The nanobody in this study covered a patch of a GH18 domain-containing protein from Eubacteriales, where hydrophobic side chains on several strands lay beside the end of a helix and its neighbouring loops.

Target sequence: MAEKLQNETILVNGYAYPSIAPETLDAWLPSLTFLSAFSYGFTEDGQIIDLQDENLRLPAREAGVQSLLVLTPLDRQGVFNNQLVKALLENIPAQEQLIENLLQIVRVKGFFGVDFDFEFVYAENRDAYTDLVRRARERLNAAGYLVTVALAPKTSADQPGLLYQGHDYGGMGQAANFALLMTYEWGYT

Starting nanobody (VHH): EVQLVESGGGLVQAGGSLRLSCAASGSISNINTIGWYRQAPGKQRVVVASIILNIVTYYSNSVKGRFTISRDNAKNTVYLQMNSLKPEDTAVYYCWLRMRSGEEYWGQGTQVTVSS

The predicted pose of the binder on its target:
């Protein structure tokens, strides 16, 4: 399925907070395809909550590494908010505004694309999340940008949790350009 | 400091084929996306096909299945094979690229005219 593209090219994504030590960032950059700036938030009406990430984007650009904008349900209080995810996924006009805002910010900040990282999606919103990612991919691809999605590794069919109930792994593979199954633990310090 | 030179445009009857070429030169080691836009009379310039990060191909819905984009990295040339041409494909076709820096470059354009 997606194996043909993966077998010809190995894509390595690293997530980093702006607080990463510069020495750690410099040591890892040569091994990366993407450096993913963690993280941007959004509002219920589709506005983007900004991240001060020049200390990630500028070194990545100098190293020839692409930057991705990581979109998370980080709210105005700086907290990951499952109700914010639900509100967005149940509001098509807000989703369209969000996609338009993503196009603008990736162009202005020089990102190569957007990584969707909604780790907690209610089961009733699973299809809406897949549809949002697909619509974002079509819009961003038309402008020459990529869309990736972060998916939790599935370790058991009976593993309970909000994270596994709201992700359609098969549908996401068709909706996004790539799915990211790598760890999220780079660059804490 | 990047130049794009298109060739291969012309007049063709409906159902026919053309192959467009775009040679890129200059400081081109850092291309993120390269492709083709077109502008029909009185319309905005719109994407036709592109190659993103040399991995993903994109086609607009109006050309999907009829047009094929390809790239010869050794020659720094991108091609657009246009089959089953229709009168609505009549436009000026522009080669376009975006560098890793975000800077965009355009060719001068080549006319494609499809007669019925």
């Amino acid at each position: 399925m997606a194996e043909k593209l993966q077998n010809e090219t190995i894509l390595v994504n690293g997530y980093a907070y702006p607080s990463i030590a510069p020495e750690t960032l410099d040591a890892w950059l040569p091994s990366l395809t993407f450096l993913s700036a963690f993280s941007y938030g959004f509002t219920e009406d589709g506005q983007i909550i900004d991240l001060q990430d020049e200390n990630l984007r500028l070194p990545a650009r100098e190293a020839g590494v692409q930057s991705l904008l990581v979109l998370t349900p980080l709210d105005r209080q700086g907290v990951f908010n499952n109700q914010l995810v639900k509100a967005l996924l149940e509001n098509i006009p807000a989703q369209e505004q969000l996609i338009e805002n993503l196009l603008q910010i990736v162009r202005v900040k020089g990102f190569f694309g957007v990584d969707f990282d909604f780790e907690f999606v209610y089961a009733e919103n699973r299809d809406a999340y897949t549809d949002l990612v697909r619509r974002a991919r079509e819009r961003l691809n038309a402008a020459g940008y990529l869309v990736t999605v972060a998916l939790a590794p599935k370790t058991s069919a009976d593993q309970p949790g909000l994270l596994y109930q709201g992700h359609d792994y098969g549908g996401m593979g068709q909706a996004a350009n790539f799915a990211l199954l790598m760890t999220y633990e780079w660059g804490y310090t | 400091e990047v130049q794009l030179v298109e060739s291969g445009g012309g007049l063709v009857q409906a159902g026919g084929s053309l192959r467009l070429s775009c040679a890129a030169s200059g400081s081109i080691s850092n291309i993120n996306t390269i492709g083709w836009y077109r502008q029909a009379p009185g319309k905005q310039r719109v994407v036709v096909a592109s190659i993103i990060l040399n991995i993903v191909t994109y086609y607009s819905n109006s050309v999907k299945g009829r047009f094929t984009i390809s790239r010869d990295n050794a020659k720094n040339t991108v091609y657009l094979q246009m089959n089953s041409l229709k009168p609505e494909d009549t436009a000026v076709y522009y080669c376009w690229l975006r560098m890793r820096s975000g800077e965009e470059y355009w060719g001068q354009g080549t006319q494609v005219t499809v007669s019925s």

All structures and binding outcomes were computed, with nothing measured. Numbering runs sequentially along each chain, without an antibody scheme.

At the start, the nanobody's CDR2 loop lay over target strand residues Phe34, Leu146 and Phe178 and loop residue Phe112. CDR1 and CDR3 supplied hydrogen bonds, while framework residue Val47 rested on target Ala142. Each mutant was made from, and compared with, the best design so far, called the current lead.

## Mutant 1: Phenylalanines in CDR2

Phenylalanine in place of both Ile52 and Leu53, methionine in place of Ile55 and lysine in place of Arg98 were predicted to diminish binding sharply. The original CDR2 residues had together covered target Phe34, Phe112, Leu146 and Phe178, and Arg98 in CDR3 had hydrogen-bonded to the backbone of target Ala143. The mutant could not be placed reliably. The rings may have crowded the patch, but no single substitution could be blamed.

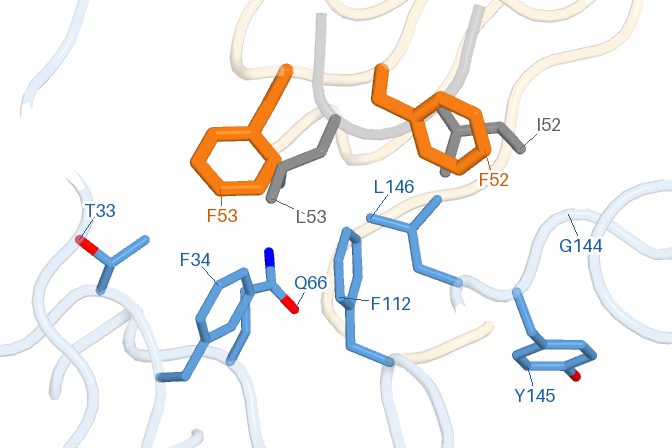
Phenylalanines in place of Ile52 and Leu53 near target Phe34, Phe112 and Leu146, with old side chains gray, new ones orange and target residues blue. Each close-up shows one of several predicted models, with close polar atoms joined by dashes; the text follows the consensus of the predictions, so the two can differ.

## Mutant 2: Changes across the CDRs

Predicted binding fell steeply with leucine in place of Asn32, asparagine in place of Leu53, serine in place of Arg98 and glutamine in place of Arg100. Asn32 in CDR1 had hydrogen-bonded to target Gln66, and the two arginines to the target backbone at Ala143 and Gly64. No dependable complex emerged, perhaps because these polar links were disturbed together.

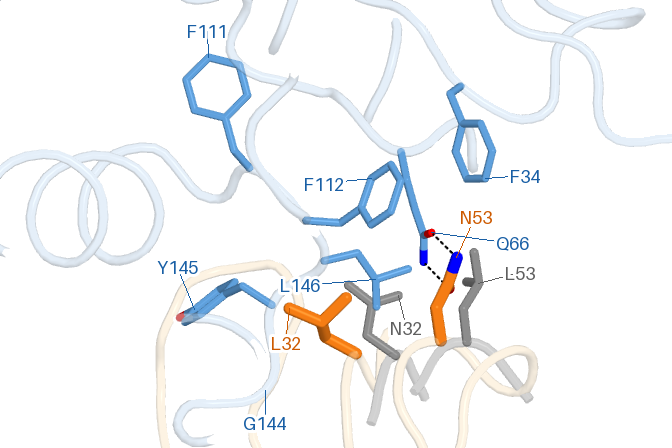
Asparagine in place of Leu53 and leucine in place of Asn32, near target Phe34, Gln66 and Phe112.

## Mutant 3: Isoleucine at 98

Isoleucine in place of Arg98, alone, was predicted to diminish binding. Arginine had lain against target Tyr145 while bonding to target Ala143. Isoleucine's shorter, branched side chain cannot donate that hydrogen bond, a plausible cost, although the mutant's position was too uncertain to confirm it.

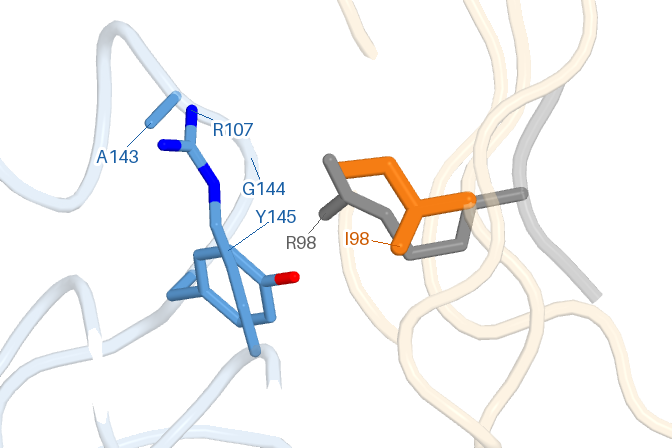
Isoleucine in place of Arg98, near target Ala143, Gly144 and Tyr145.

## Mutant 4: Tryptophan at 52

Tryptophan in place of Ile52 greatly diminished predicted binding. Isoleucine had nestled among target Phe112, Asn141, Gly144 and Leu146, at the middle of the site. The mutant had no convincing fit, suggesting that this space could not take a bulky indole ring, however hydrophobic.

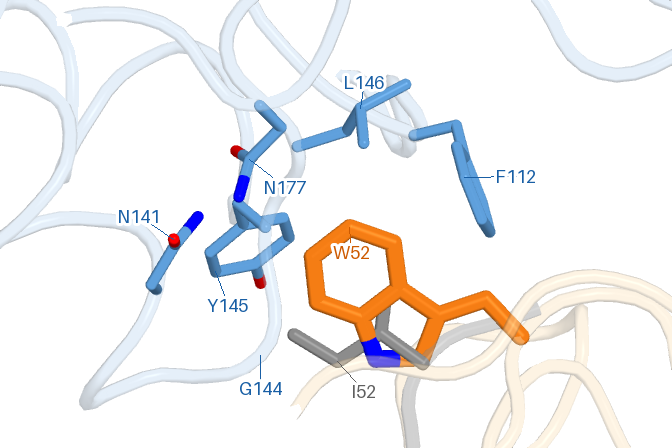
Tryptophan in place of Ile52, among target Phe112, Asn141, Gly144 and Leu146.

## Mutant 5: Isoleucine at 58

With isoleucine in place of Tyr58, binding was predicted to diminish severely. This CDR2 tyrosine had rested on target helix residues Asn141 and Ala142, and without it the docking became uncertain. Isoleucine probably lacked the reach and flat face to cover that surface.

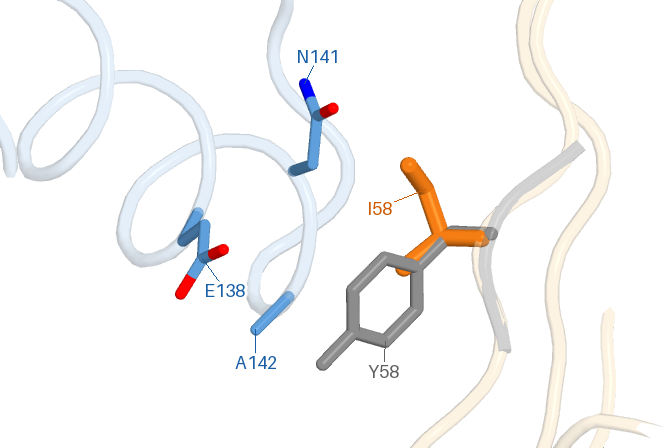
Isoleucine in place of Tyr58, laid onto the earlier design's pose beside target Glu138, Asn141 and Ala142.

## Mutant 6: Position 56 and CDR3

Tyrosine in place of Val56, histidine in place of Arg98, glutamine in place of Arg100 and aspartate in place of Ser101 were predicted to diminish binding greatly. Val56 had sat against target Leu146 and Phe178, whereas Ser101 only grazed target Arg61. With no trustworthy complex, crowding at 56 and loss of the arginines' hydrogen bonds both remained possible causes.

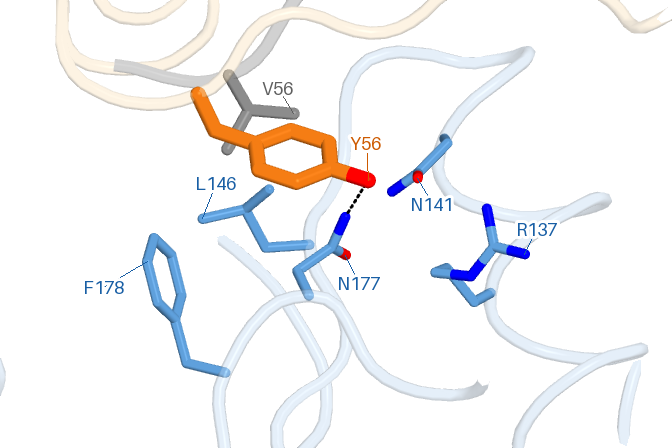
Tyrosine in place of Val56, near target Leu146, Asn177 and Phe178.

## Mutant 7: Aromatics at 58 and 98

A large drop in predicted binding followed tryptophan in place of Tyr58 and phenylalanine in place of Arg98. Both original residues had touched the target helix spanning Asn141 to Ala143, and the mutant found no reliable position. The new rings may have fitted poorly there, and phenylalanine could not replace arginine's hydrogen bond.

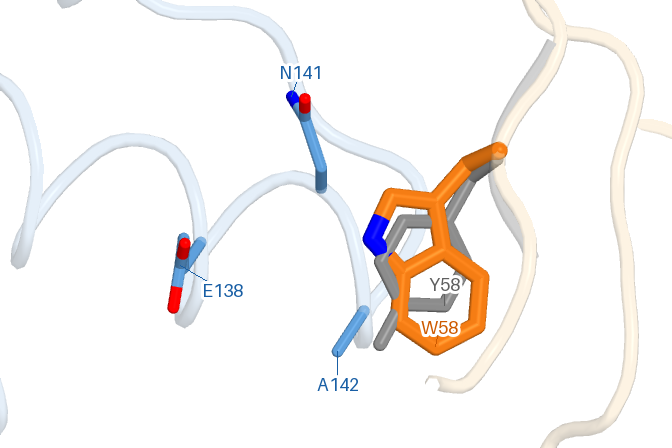
Tryptophan in place of Tyr58, laid onto the earlier design's pose beside target Asn141 and Ala142.

## Mutant 8: Glycine at 53

Glycine in place of Leu53 was predicted to boost binding, and this mutant replaced the starting design as the current lead. Leucine had pressed against target Phe34, Gln66 and Phe112, while glycine merely brushed the last of these. Elsewhere, nanobody Val56 gained contact with target Asn177. Removing the side chain may have let CDR2 settle more comfortably, outweighing the lost packing.

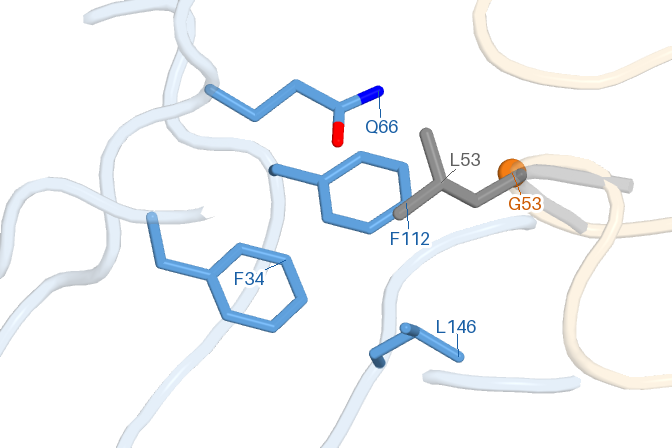
Glycine in place of Leu53, near target Phe34, Gln66 and Phe112.

## Mutant 9: Neighbouring tyrosines

Phenylalanine in place of Tyr58 and glutamate in place of Tyr59 strongly diminished predicted binding. Tyr58 had covered target Asn141 and Ala142, and Tyr59 had just reached target Glu3. No credible complex resulted. The missing hydroxyl at 58 or repulsion between the glutamates could have been responsible.

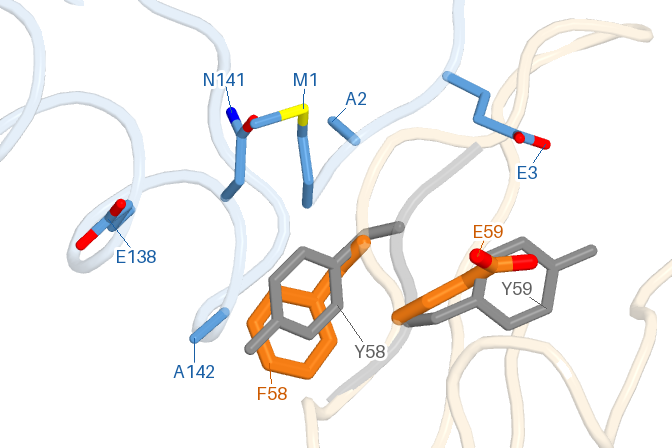
Phenylalanine in place of Tyr58 and glutamate in place of Tyr59, laid onto the earlier design's pose near target Glu3, Asn141 and Ala142.

## Mutant 10: Position 33 and CDR2

Binding was predicted to diminish sharply with asparagine in place of Thr33, leucine in place of Ile52, arginine in place of Tyr58 and tryptophan in place of Tyr59. Thr33 in CDR1 had hydrogen-bonded to the backbone of target Gly144, beside the surface held by nanobody Ile52 and Tyr58. Reshaping so much around one helix end may explain why the mutant's placement was unresolved.

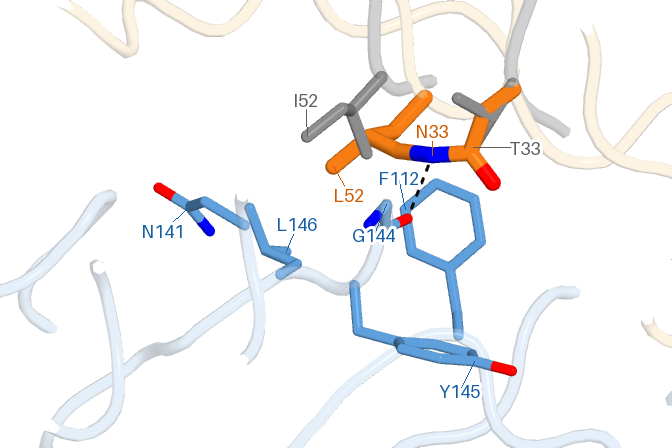
Leucine in place of Ile52 and asparagine in place of Thr33, near target Phe112, Gly144 and Leu146.

## Mutant 11: Rings in CDR2

Tyrosine in place of Ile52, phenylalanine in place of Asn54, proline in place of Ile55 and glutamine in place of Arg100 left predicted binding much diminished. In the current lead, Ile55 touched target Phe178 and shared a backbone-to-backbone hydrogen bond with target Leu5. Proline restricts the backbone and lacks an amide hydrogen, and tyrosine may have overfilled position 52, but no reliable structure distinguished these explanations.

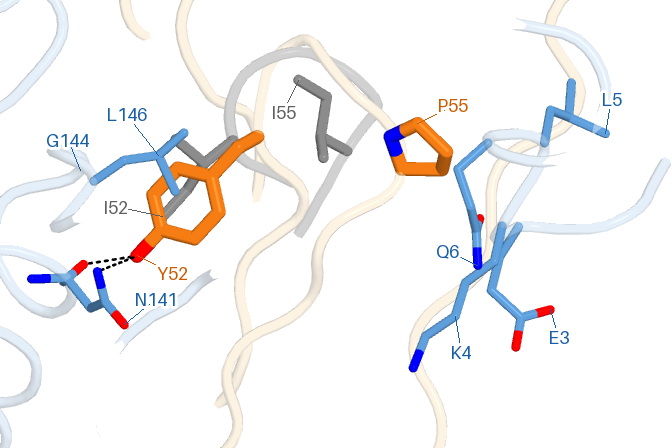
Tyrosine in place of Ile52 and proline in place of Ile55, near target Leu5, Asn141 and Leu146.

## Mutant 12: Aspartate at 54

Aspartate in place of Asn54 left predicted binding essentially unchanged, so the current lead stood. Asparagine had skimmed target Leu5, and aspartate made no lasting contact. This peripheral position apparently tolerated a negative charge.

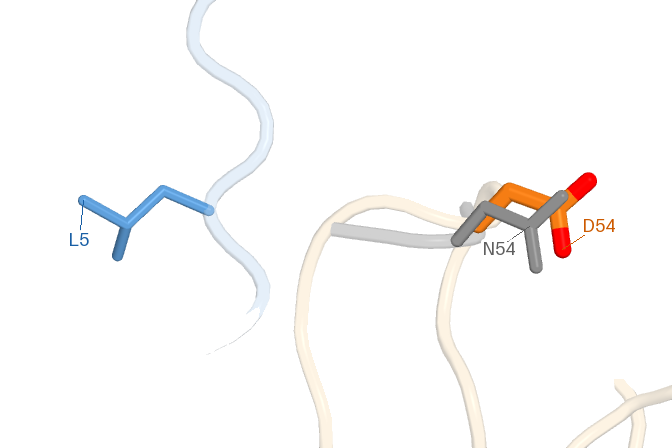
Aspartate in place of Asn54, near target Leu5.

## Mutant 13: Positions 32 and 98

Glutamine in place of Asn32 and leucine in place of Arg98 boosted predicted binding, and both joined Gly53 in the current lead. The nanobody shifted on the target. Gln32 traded asparagine's hydrogen bond to target Gln66 for bonds to the target backbone at Phe112 and Gly144, and lay against target Phe112 and Tyr145. Leu98 gave up the bond to target Ala143 but covered target Gly144 and Tyr145. Nanobody Thr33 and Trp96 gained packing against target Gly144 and Ala143, respectively.

Glutamine's extra reach may have provided an anchor that made arginine dispensable. Isoleucine alone at 98 had been unfavourable, so leucine's shape, its pairing with Gln32, or both could have mattered.

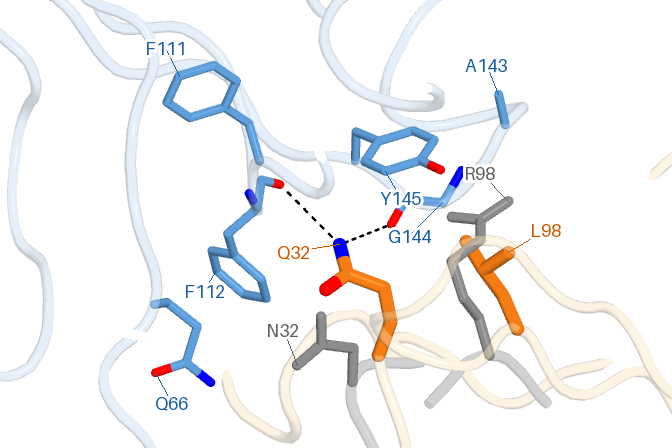
Glutamine in place of Asn32 and leucine in place of Arg98, near target Phe112, Gly144 and Tyr145.

## Mutant 14: CDR2 and position 99

Aspartate in place of Asn54, leucine in place of Ile55, isoleucine in place of Thr57 and lysine in place of Met99 were predicted to boost binding, and all entered the current lead. Ile55 had by then been touching target Leu11, Phe112 and Phe178. Leucine kept those contacts and added target Phe34 and Leu146, while nanobody Arg100 gained a hydrogen bond to target Gln66.

Asp54 and Ile57 only grazed target Leu5 and Met1, respectively, and position 99 still had no stable contact. Leucine's fuller coverage of the hydrophobic strands was the likeliest contributor, though it was never tested alone.

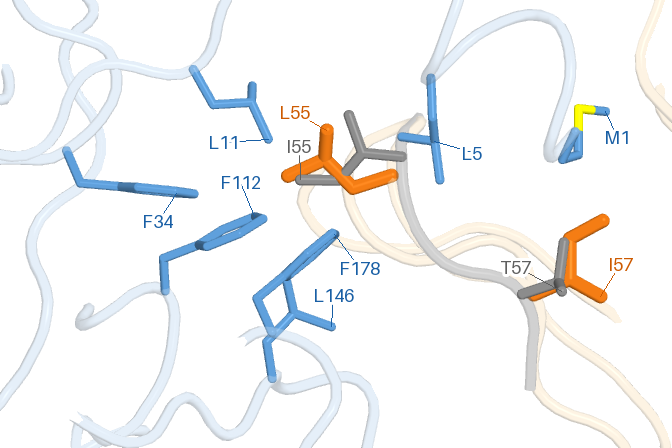
Leucine in place of Ile55 and isoleucine in place of Thr57, near target Met1, Leu11, Phe34, Leu146 and Phe178.

## Mutant 15: Positions 54 and 98

Predicted binding dropped steeply with tyrosine in place of Asp54 and glycine in place of Leu98. Asp54 had scarcely met the target, but Leu98 had covered target Gly144 and Tyr145. The mutant could not be docked with confidence. Glycine probably sacrificed that packing and loosened CDR3, though the tyrosine may also have contributed.

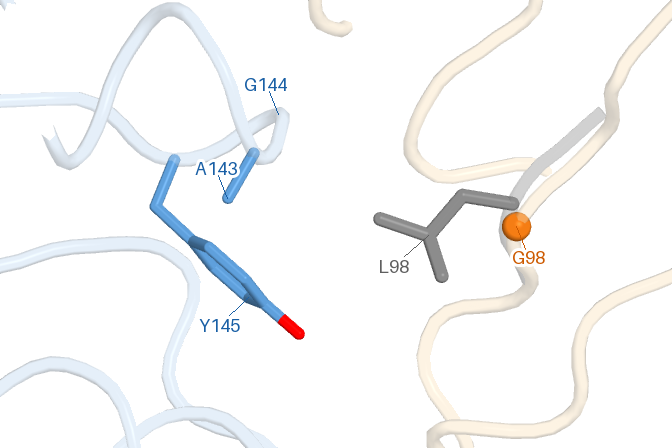
Glycine in place of Leu98, near target Ala143, Gly144 and Tyr145.

## Mutant 16: Positions 32, 54, 98 and 101

Glutamate in place of Gln32, asparagine in place of Asp54, valine in place of Leu98 and tyrosine in place of Ser101 were predicted to diminish binding greatly. Glu32 bonded to target Gln66 instead of the backbone, probably because a carboxylate cannot donate hydrogen bonds to carbonyls. The shorter Val98 lost steady contact, nanobody Ile52 left target Tyr145, and nanobody Arg100 lost its bond to target Gln66. Asn54 remained peripheral, and new packing by Tyr101 on target Arg61 and Gly110 evidently did not compensate.

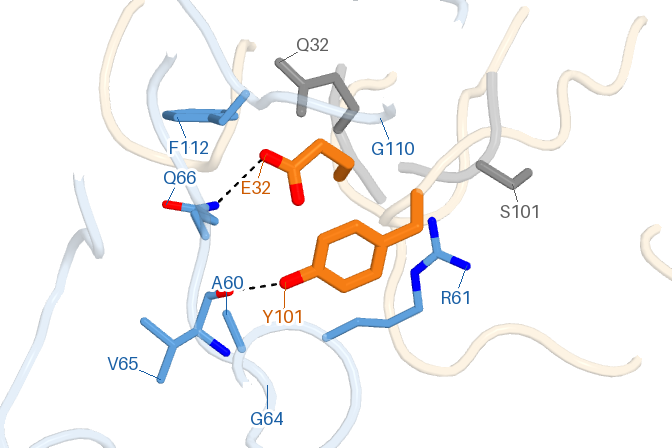
Glutamate in place of Gln32 and tyrosine in place of Ser101, near target Arg61, Gln66, Gly110 and Phe112.

## What the predictions favoured

The best design was mutant 14, predicted to bind far better than the start, with a confidently modelled interface. It carried Gln32, Gly53, Asp54, Leu55, Ile57, Leu98 and Lys99.

Final nanobody: EVQLVESGGGLVQAGGSLRLSCAASGSISNIQTIGWYRQAPGKQRVVVASIIGDLVIYYSNSVKGRFTISRDNAKNTVYLQMNSLKPEDTAVYYCWLLKRSGEEYWGQGTQVTVSS

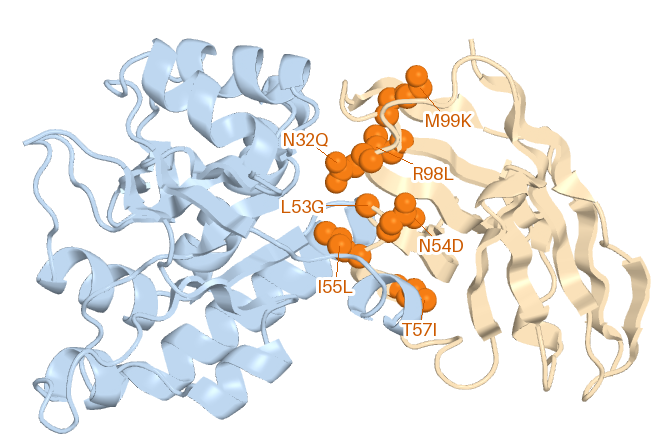
The final complex, with the target pale blue, the nanobody pale orange and side chains that differ from the start as orange spheres.

The predictions favoured compact aliphatic side chains over the target's hydrophobic strands: nanobody Ile52, Leu55 and Val56, with glycine at 53. Along the target helix, they favoured keeping nanobody Tyr58, accompanied by the untested Val47. The target's loop backbone at Phe112 and Gly144 suited neutral hydrogen-bond donors, supplied by nanobody Gln32 and Thr33. Alongside Gln32, Leu98 covered target Tyr145, while nanobody Arg100 bonded to target Gln66. Nanobody positions 54, 57 and 99 contributed little direct contact.

The clearest things to avoid in the binder were tryptophan at 52 and isoleucine at 58 or, less severely, at 98. Combined substitutions also argued, less firmly, against other aromatics at 52, other replacements for Tyr58, proline at 55, glutamate at 32 and very short residues at 98.